A protein surface that mixes greasy side chains with charges and exposed backbone poses an awkward chemical problem: a partner has to cover the nonpolar parts while compensating any polar group it takes away from water. This site, on a cytidine deaminase from Ditrysia, was such a surface, and the partner was a 63-residue minibinder. Every structure and binding verdict here came from computation, not from experiment.

The target sequence was: MDNFKIVDFNSLSEHVQNLIKTAAEVRKRSYCPYSNFAVGCAIFTEEEGKVYTGCNIENSTLSPTLCAERTAIGKAVSEGHLKFKTVAVVAHQQDFTAPCGVCRQTLSEFRGSDGDIEVFLSRPTFDDVLCTTLSNLLPLSYISYKKDNIL

The binder started as: NNDPSSPEYKRAVAQELMALMLQGGILSYSVLKGLQRASEGELSDDEYDAVVREARRRIEASQ

The predicted pose of the binder on its target:
């Protein structure tokens, strides 16, 4: 399986297109006066197919900054959803914008029943979309990953 | 035997660099498009060499 594919936005299913558009809308509410870099995230949950959104919320001391992904995760989990199927991230720059390492690790706690999360990275221009999975963004040793964590 | 000029070797290198760029958060549009084309065997030798060189440069700069 390829690590990612870059595809045209219009070739994606209508469901995925709508999730990306939802992330693009919440991005407009970003509080990012320090970076001027607005990010939006939309999470599609496995159970009931709910959509939860977040935008980045910056802080002048940097460390308390909440990324769009963790904002969306916080809303989803607070509403009782612990399994995510699909995540879309939207930011406006030349390059694609992926979850940072902290956000990738946080998402990994809420992998769907198949053990993964589909990830779509888009710009608000809706041109090319990078399609990947959380497993590709955060490769772990599957053989011992959970059994070795118990003391 | 791993022949660096073989199409199979070149596609494997492209796939490894794609993985490293994703893991490192190095998501240059032009480099990722180039690596995708390399992994599909769509680049000339000169295009392949340029994409691989640029991908390696970016990975090193992020470390």
């Amino acid at each position: 399986m390829d690590n990612f594919k870059i595809v045209d936005f219009n070739s994606l299913s209508e469901h995925v297109q709508n999730l990306i558009k939802t992330a693009a809308e919440v991005r407009k509410r970003s509080y990012c006066p320090y970076s001027n870099f607005a990010v939006g995230c939309a999470i599609f949950t496995e159970e009931e197919g709910k959509v939860y959104t977040g935008c980045n919320i910056e802080n002048s001391t940097l460390s308390p900054t909440l990324c769009a992904e963790r904002t969306a995760i916080g809303k989803a989990v607070s509403e009782g959803h612990l399994k995510f199927k699909t995540v879309a991230v939207v930011a406006h720059q030349q390059d694609f914008t992926a979850p940072c390492g902290v956000c990738r690790q946080t998402l990994s706690e809420f992998r769907g029943s198949d053990g993964d999360i589909e990830v779509f990275l888009s710009r608000p221009t809706f041109d090319d979309v990078l399609c990947t999975t959380l497993s590709n963004l955060l490769p772990l040793s599957y053989i011992s990953y959970k059994k070795d964590n118990i003391l | 035997n791993n022949d660096p000029s073989s199409p199979e070797y070149k596609r494997a290198v492209a796939q490894e660099l794609m993985a490293l760029m994703l893991q490192g958060g190095i998501l240059s549009y032009s480099v990722l498009k180039g690596l995708q084309r390399a992994s599909e065997g769509e680049l000339s030798d000169d295009e392949y060499d340029a994409v691989v060189r640029e991908a390696r440069r970016r990975i090193e700069a992020s470390q």

In the starting model, the binder's first helix lay against the target's Asn3 and Phe4 and reached its Arg104. A connecting loop ran alongside target residues 95 to 98, and the second helix met the target's Phe4, Ile6 and Asp128. At each step, a script made replacements in the best binder so far, the parent sequence, and the variant was compared with that parent.

Step one combined p.Gln15His, p.Leu22Tyr and p.Leu32Tyr, and computed binding went down sharply. No reliable complex emerged. In the parent, binder Leu22 in the first helix and Leu32 in the second had both rested on target Phe4, while Gln15 hydrogen-bonded to target Asn3 through backbone. The tyrosines may have crowded Phe4, but the three effects could not be separated.

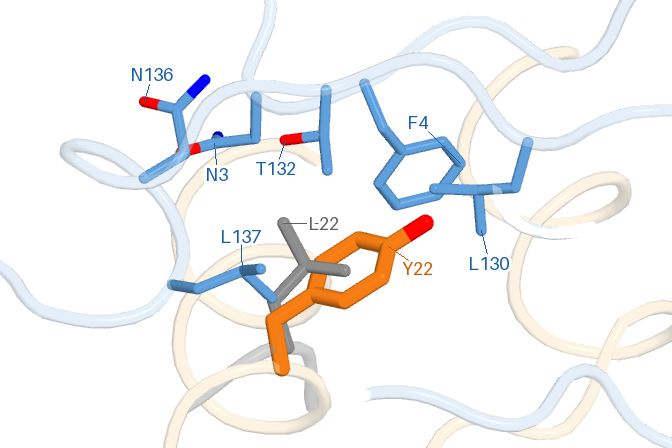
The p.Leu22Tyr variant is laid onto the earlier pose near target Phe4 and Leu137, with the old side chain gray, the new one orange and target residues blue. In every panel, a dashed line is a polar contact in that particular model; the discussion ignores those that don't recur across predictions.

Step two made p.Leu22Asn alone and gave a far poorer predicted binder, again without a dependable placement. Binder Leu22 had nestled against the target's Asn3, Phe4 and Leu137, with a backbone hydrogen bond to its Arg104. Asparagine has a similar size but ends in an amide, so this patch probably needed a nonpolar partner.

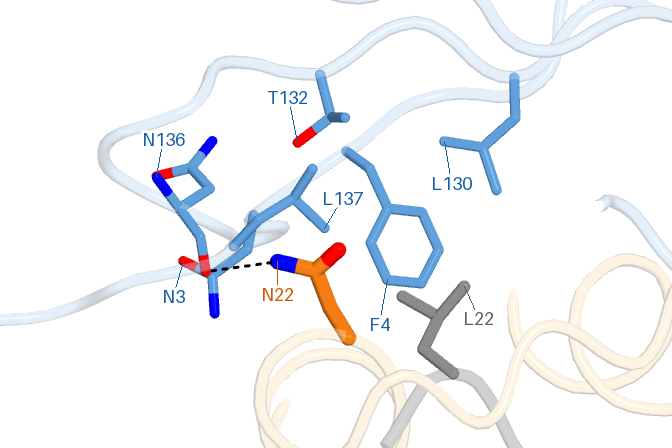
Replacement p.Leu22Asn is shown among target Asn3, Phe4, Leu130 and Leu137.

With p.Leu22Lys, p.Leu27Gln and p.Ser28Ile in step three, predicted binding was much weaker. The model could not settle on a complex. In the binder's loop, Leu27 had covered target Phe96, Thr97 and Ala98, whereas Ser28 only grazed target Asp95. Making both leucines polar plausibly removed much of the hydrophobic contact.

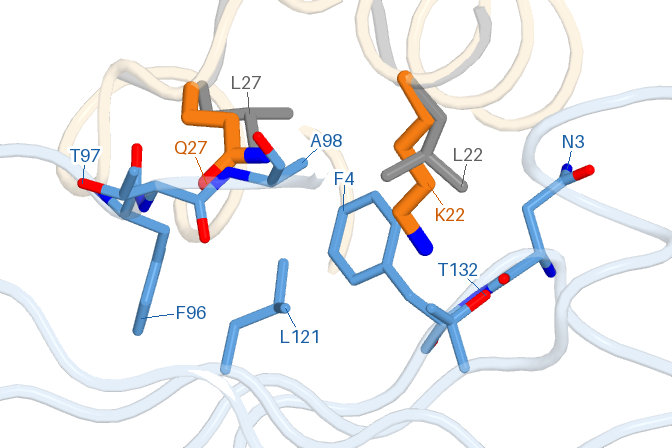
Replacements p.Leu27Gln and p.Leu22Lys are laid onto the earlier pose near target Phe4, Phe96 and Ala98.

Step four brought p.Leu27Met, p.Tyr29His and p.Leu32Phe, and computed binding fell steeply. The variant's position was uncertain. Binder Tyr29, in the second helix, had lain against target Phe96 and Arg123 and hydrogen-bonded to target Asp128. A shorter histidine might not reach that carboxylate, although either leucine replacement could also have been responsible.

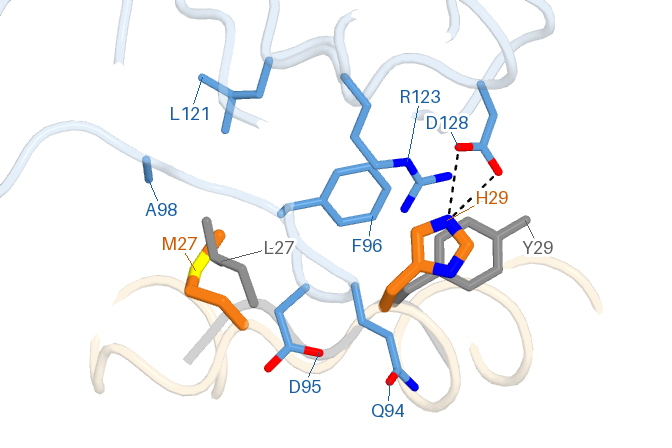
Replacements p.Tyr29His and p.Leu27Met appear near target Phe96, Arg123 and Asp128.

Step five, p.Met18His, made a much poorer predicted binder. Met18, in the binder's first helix, had leaned on target Asn3 and Phe4, and with histidine there no trustworthy complex formed. Perhaps a rigid ring could not follow a surface that a flexible chain had fitted.

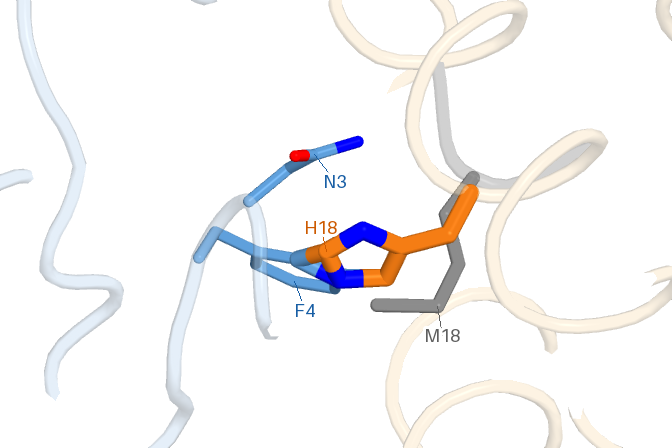
Replacement p.Met18His is drawn beside target Asn3 and Phe4.

In step six, p.Ala19Tyr, p.Leu27Tyr and p.Gln36Asp left predicted binding far weaker. The binder found no convincing seat. Its Ala19, in the first helix, had just brushed target Asn3, and its Gln36, in the second, had hydrogen-bonded to the backbone of target Ile6. Added bulk at 19 and 27, or a shorter, charged side chain at 36, could each have interfered.

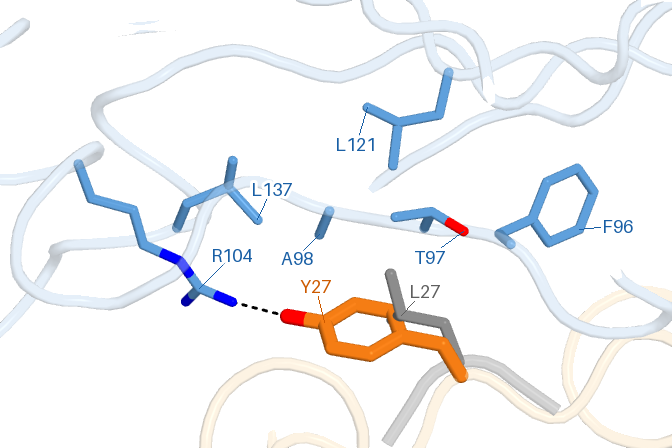
Replacement p.Leu27Tyr is shown near target Phe96, Ala98 and Leu121.

Step seven tried p.Met18Gln, and computed binding went up. Binder Gln18 lay against target Asn3 and Phe4 just as methionine had, so the contacts did not explain the gain. Glutamine keeps an unbranched, flexible shape and adds a polar tip, which may have suited this partly polar spot better than methionine or the histidine ring. This variant became the parent sequence.

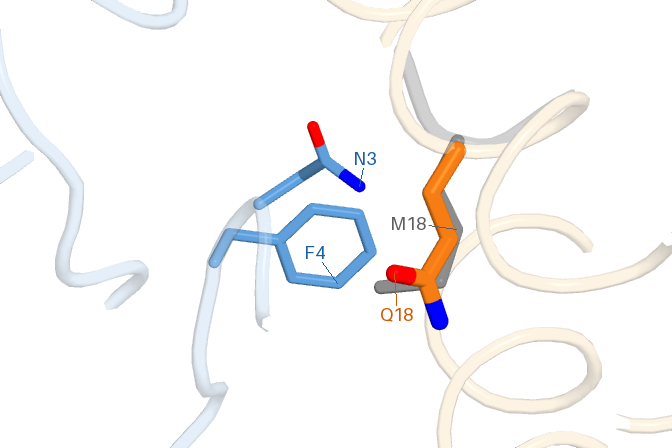
Replacement p.Met18Gln is drawn with target Asn3 and Phe4.

Step eight paired p.Ala14Thr with p.Gln15Ser, and predicted binding was essentially unchanged. In the binder's first helix, position 14 had no lasting target contact before or after, and position 15 went from a backbone hydrogen bond with target Asn3 to a faint touch. That bond seemed dispensable, and the parent sequence stayed.

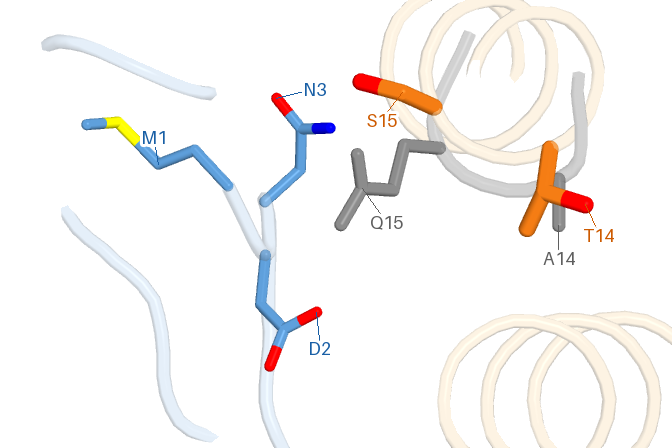
Replacements p.Gln15Ser and p.Ala14Thr appear near target Met1, Asp2 and Asn3.

Step nine introduced p.Gly25Ser and p.Ser28Pro, giving a better predicted binder. Loop residue Gly25 had only skimmed target Arg104, whereas Ser25 made a backbone-to-backbone hydrogen bond with target Ala98. Pro28, like the serine before it, hardly met target Asp95. Elsewhere, binder Gly24 gained a backbone hydrogen bond to target Arg104 and Ile26 settled against target Asp95, while a few contacts lapsed, including Gln15's bond to target Asn3.

Both replacements restrict backbone freedom, so they may have held the loop in a shape that matched the target, though neither could be credited alone. Both passed into the new parent sequence.

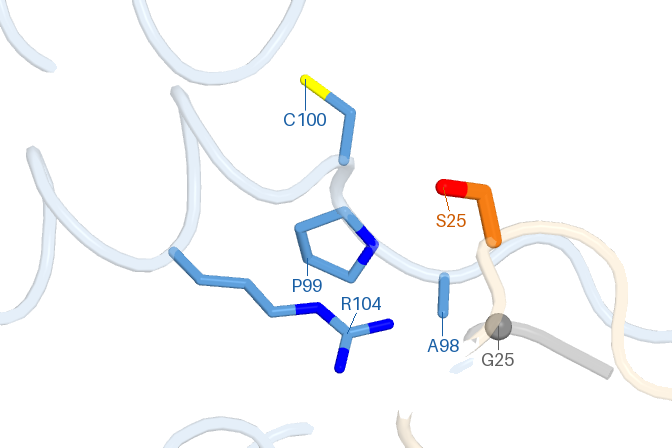
Replacement p.Gly25Ser is shown beside target Ala98, Pro99, Cys100 and Arg104.

After p.Gly24Val, p.Lys33Ile and p.Gln36Lys in step ten, computed binding went down a long way. Binder Val24 kept the backbone bond to target Arg104, and Ile33, in the second helix, still met target Ile6. Lys36 left target Lys5 and Ile6 for a salt bridge with Asp2 and a hydrogen bond to the Phe4 backbone. Meanwhile, binder Gln18 lost its contact with target Asn3, including a hydrogen bond to that residue's backbone present in the parent. The new salt bridge evidently did not offset the combined costs.

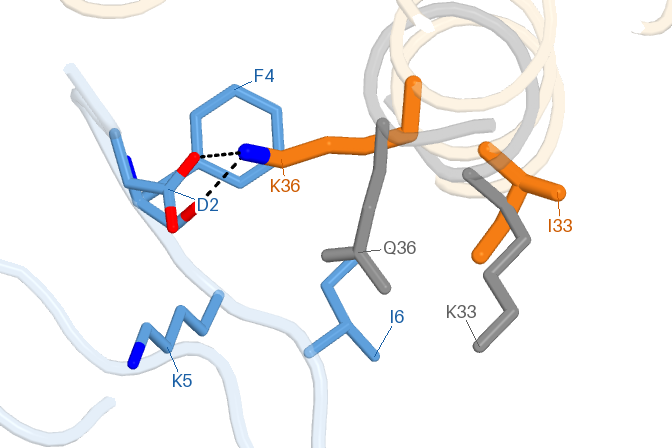
Replacements p.Gln36Lys and p.Lys33Ile are drawn with target Asp2, Phe4, Lys5 and Ile6.

Step eleven joined p.Gln18Pro, p.Gln23Asn and p.Leu27Trp, and predicted binding was far weaker. No credible arrangement was found. Binder Gln23, ending the first helix, had only lightly touched target Arg104, so the other positions were likelier causes. Proline could have distorted that helix, and tryptophan may have been too large for leucine's place on target Phe96 and Ala98.

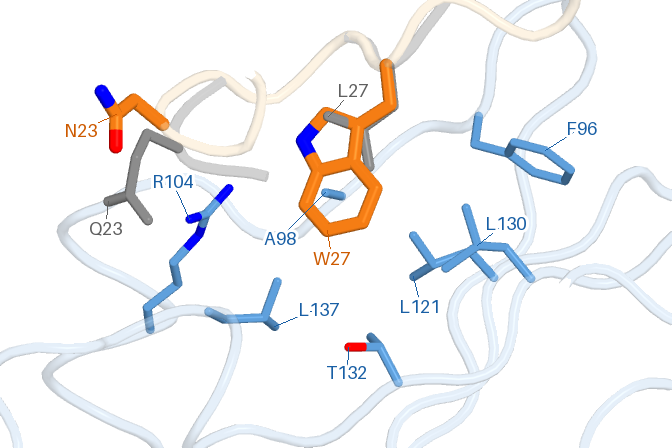
Replacements p.Leu27Trp and p.Gln23Asn appear near target Phe96, Ala98 and Arg104.

Step twelve, p.Lys33Asn on its own, yielded a poorer predicted binder. Binder Lys33 had rested against target Ile6, which asparagine scarcely reached. Lysine's long hydrocarbon stem had probably been supplying useful nonpolar contact.

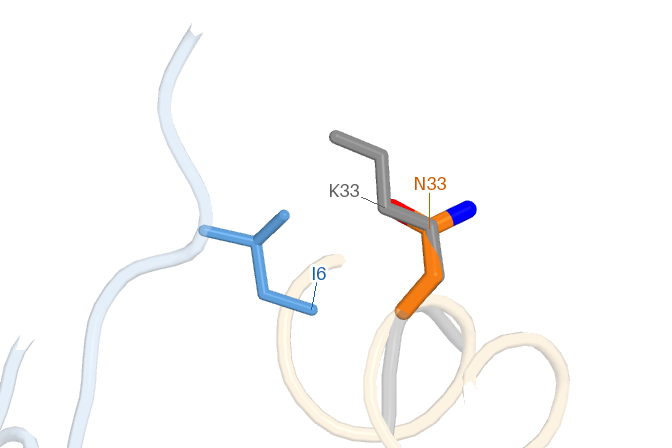
Replacement p.Lys33Asn is shown next to target Ile6.

Step thirteen made p.Leu22Thr and p.Ser39Ala, and computed binding dropped heavily. Binder Thr22 retained contact with target Phe4 and Leu137 and the backbone bond to Arg104, but lost target Asn3 and Asn136. Ala39, in the second helix, gave up serine's slight touch on target Asp2. Binder Gln18 also let go of target Asn3, and Leu27 of target Phe96. Threonine was probably too short and polar, consistent with the asparagine result, although it was not tested alone.

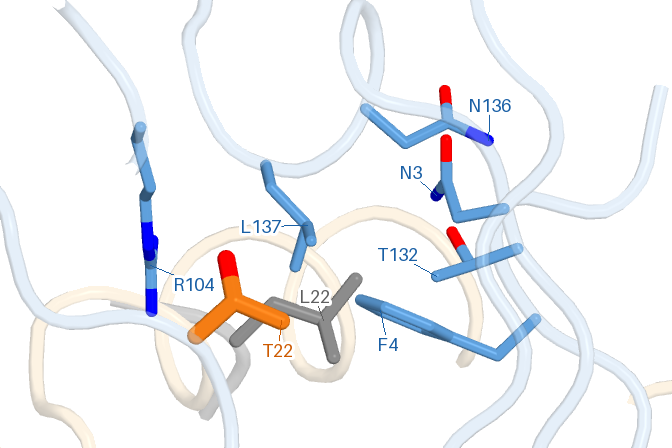
Replacement p.Leu22Thr is drawn among target Asn3, Phe4, Asn136 and Leu137.

With p.Gly24Arg, p.Ser25Leu and p.Leu32Met in step fourteen, predicted binding was stronger. Binder Arg24 kept the backbone bond to target Arg104, and Leu25 kept the one to target Ala98 while adding contact with Cys100. Met32 still covered target Phe4 but also extended to Leu130. Extra nonpolar contact was a plausible reason, though this step could not apportion the gain. All three replacements entered the parent sequence.

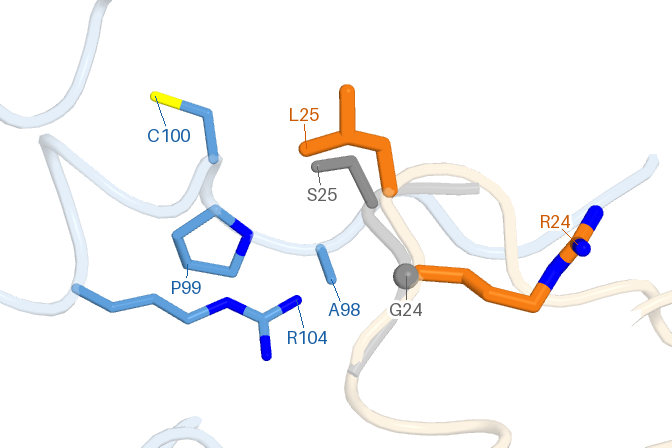
Replacements p.Ser25Leu and p.Gly24Arg are shown with target Ala98, Cys100 and Arg104.

Step fifteen combined p.Gln15Phe and p.Met32Trp to give a far poorer predicted binder, with no well-defined complex. Binder Gln15 had merely brushed the start of the target chain, while Met32 had fitted against target Phe4 and Leu130. Every aromatic tried at 32 had accompanied a large loss, suggesting limited room, but each had come with other replacements.

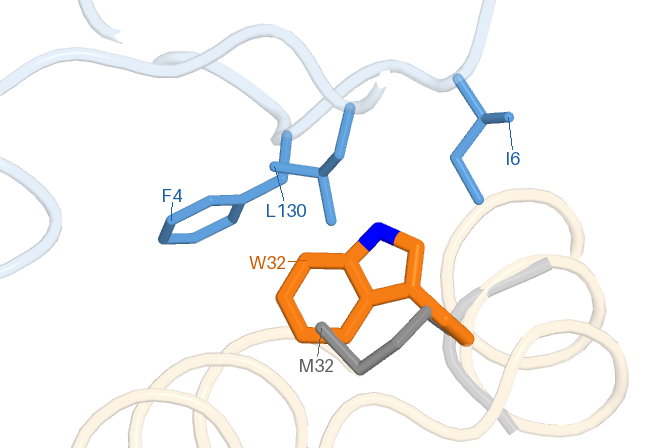
Replacement p.Met32Trp appears near target Phe4, Ile6 and Leu130.

In step sixteen, p.Arg24Trp, p.Ile26Arg and p.Pro28His sent computed binding sharply down. The binder could not be placed with confidence. Its Arg24 had bonded through backbone to target Arg104, Ile26 had leaned on target Asp95, and Pro28 had lain at that aspartate's fringe. Arginine might have paired with the acid, but rebuilding so much of the loop, and removing its proline, may have spoiled its shape.

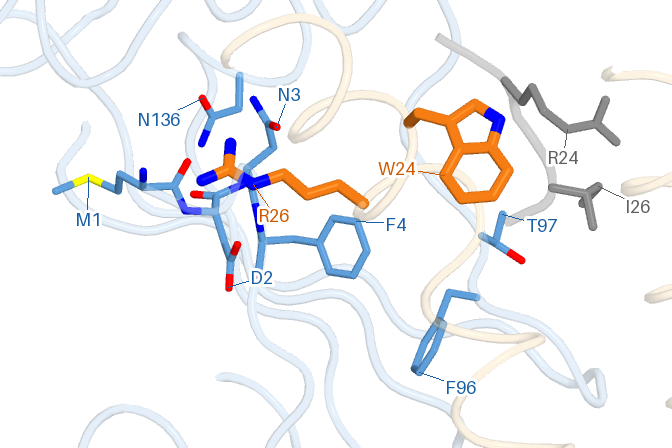
Replacements p.Ile26Arg and p.Arg24Trp are laid onto the earlier pose, with target Asn3, Phe4, Phe96 and Thr97.

Step seventeen made the single reversion p.Met32Leu, and predicted binding was weaker. Binder Leu32 still touched target Phe4 but no longer reached Leu130. This isolated a benefit from methionine, most likely because its longer, unbranched chain could span both hydrophobic residues.

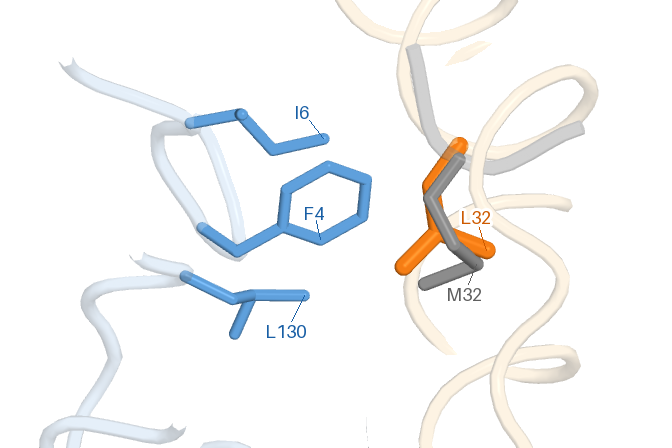
Replacement p.Met32Leu is drawn with target Phe4, Ile6 and Leu130.

Step eighteen brought p.Gln23Asn, p.Ile26Met and p.Leu27Ala, and the result was a much poorer predicted binder. Binder residue 23 traded contact with target Pro139 for a hydrogen bond to Arg104, and Met26 largely withdrew from target Asp95. Ala27 kept its backbone pairing and contact with target Phe96 but lost Ala98. The whole binder shifted, and its Gln18 and Leu22 came away from target Asn3. Less hydrophobic bulk at 27 may have loosened the loop's seating, though the other replacements could have contributed.

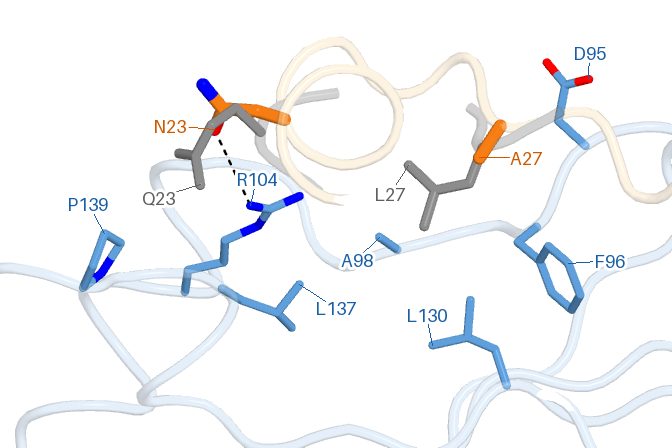
Replacements p.Leu27Ala and p.Gln23Asn are shown near target Phe96, Ala98, Arg104 and Pro139.

Step nineteen paired p.Leu25Ser with p.Arg58Leu, and computed binding held about level. Binder Ser25 hydrogen-bonded to target Arg104 in place of leucine's contacts with Ala98 and Cys100, while Arg24 lost its own bond to that arginine. Position 58, in the third helix, stayed clear of the target. Position 25 thus seemed to allow either a polar or a nonpolar solution, and the parent sequence was retained.

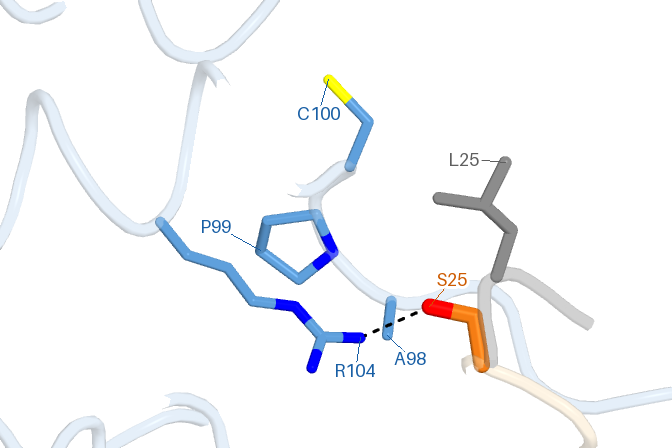
Replacement p.Leu25Ser appears beside target Ala98, Cys100 and Arg104.

The best design overall was the one from step fourteen, a far better predicted binder than the start, with a confidently modelled interface. It carried p.Met18Gln, p.Gly24Arg, p.Gly25Leu, p.Ser28Pro and p.Leu32Met.

Its sequence was: NNDPSSPEYKRAVAQELQALMLQRLILPYSVMKGLQRASEGELSDDEYDAVVREARRRIEASQ

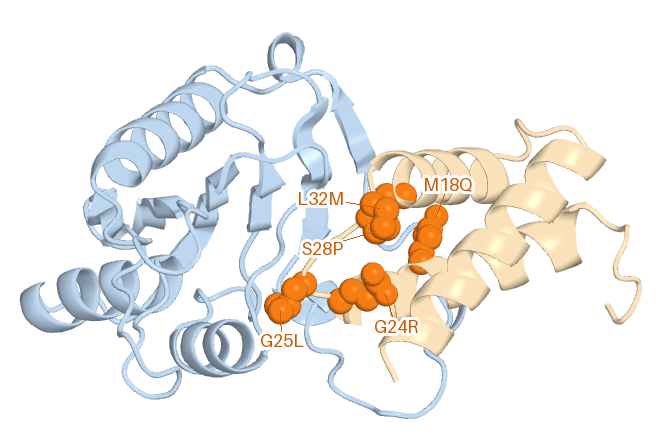
The whole final complex is shown with the target pale blue, the binder pale orange and the side chains that differ from the start as orange spheres.

So what did this target want? Around its Phe4, the predictions favored fitted, nonaromatic side chains on the binder: leucine at 22, reaching target Leu137, methionine at 32, reaching target Leu130, and a flexible glutamine at 18, beside target Asn3. Against target Ile6, they favored the long stem of binder Lys33 over asparagine.

Along the target's Phe96 and Ala98, the predictions favored a loop that paired backbone with backbone, with leucine at 27, proline at 28, and leucine or serine at 25. Binder Leu27, Tyr29 and Gln36 looked worth keeping, the latter two for hydrogen bonds to target Asp128 and the Ile6 backbone, although they were only ever replaced in combinations. The separate contributions of binder Arg24 and Pro28 remained unknown.

The clearest things to avoid were a small polar side chain at binder position 22 and histidine at 18, followed, less certainly, by large rings at 22, 27 or 32. A new salt bridge or hydrogen bond was no guarantee of stronger predicted binding when the surrounding fit was lost.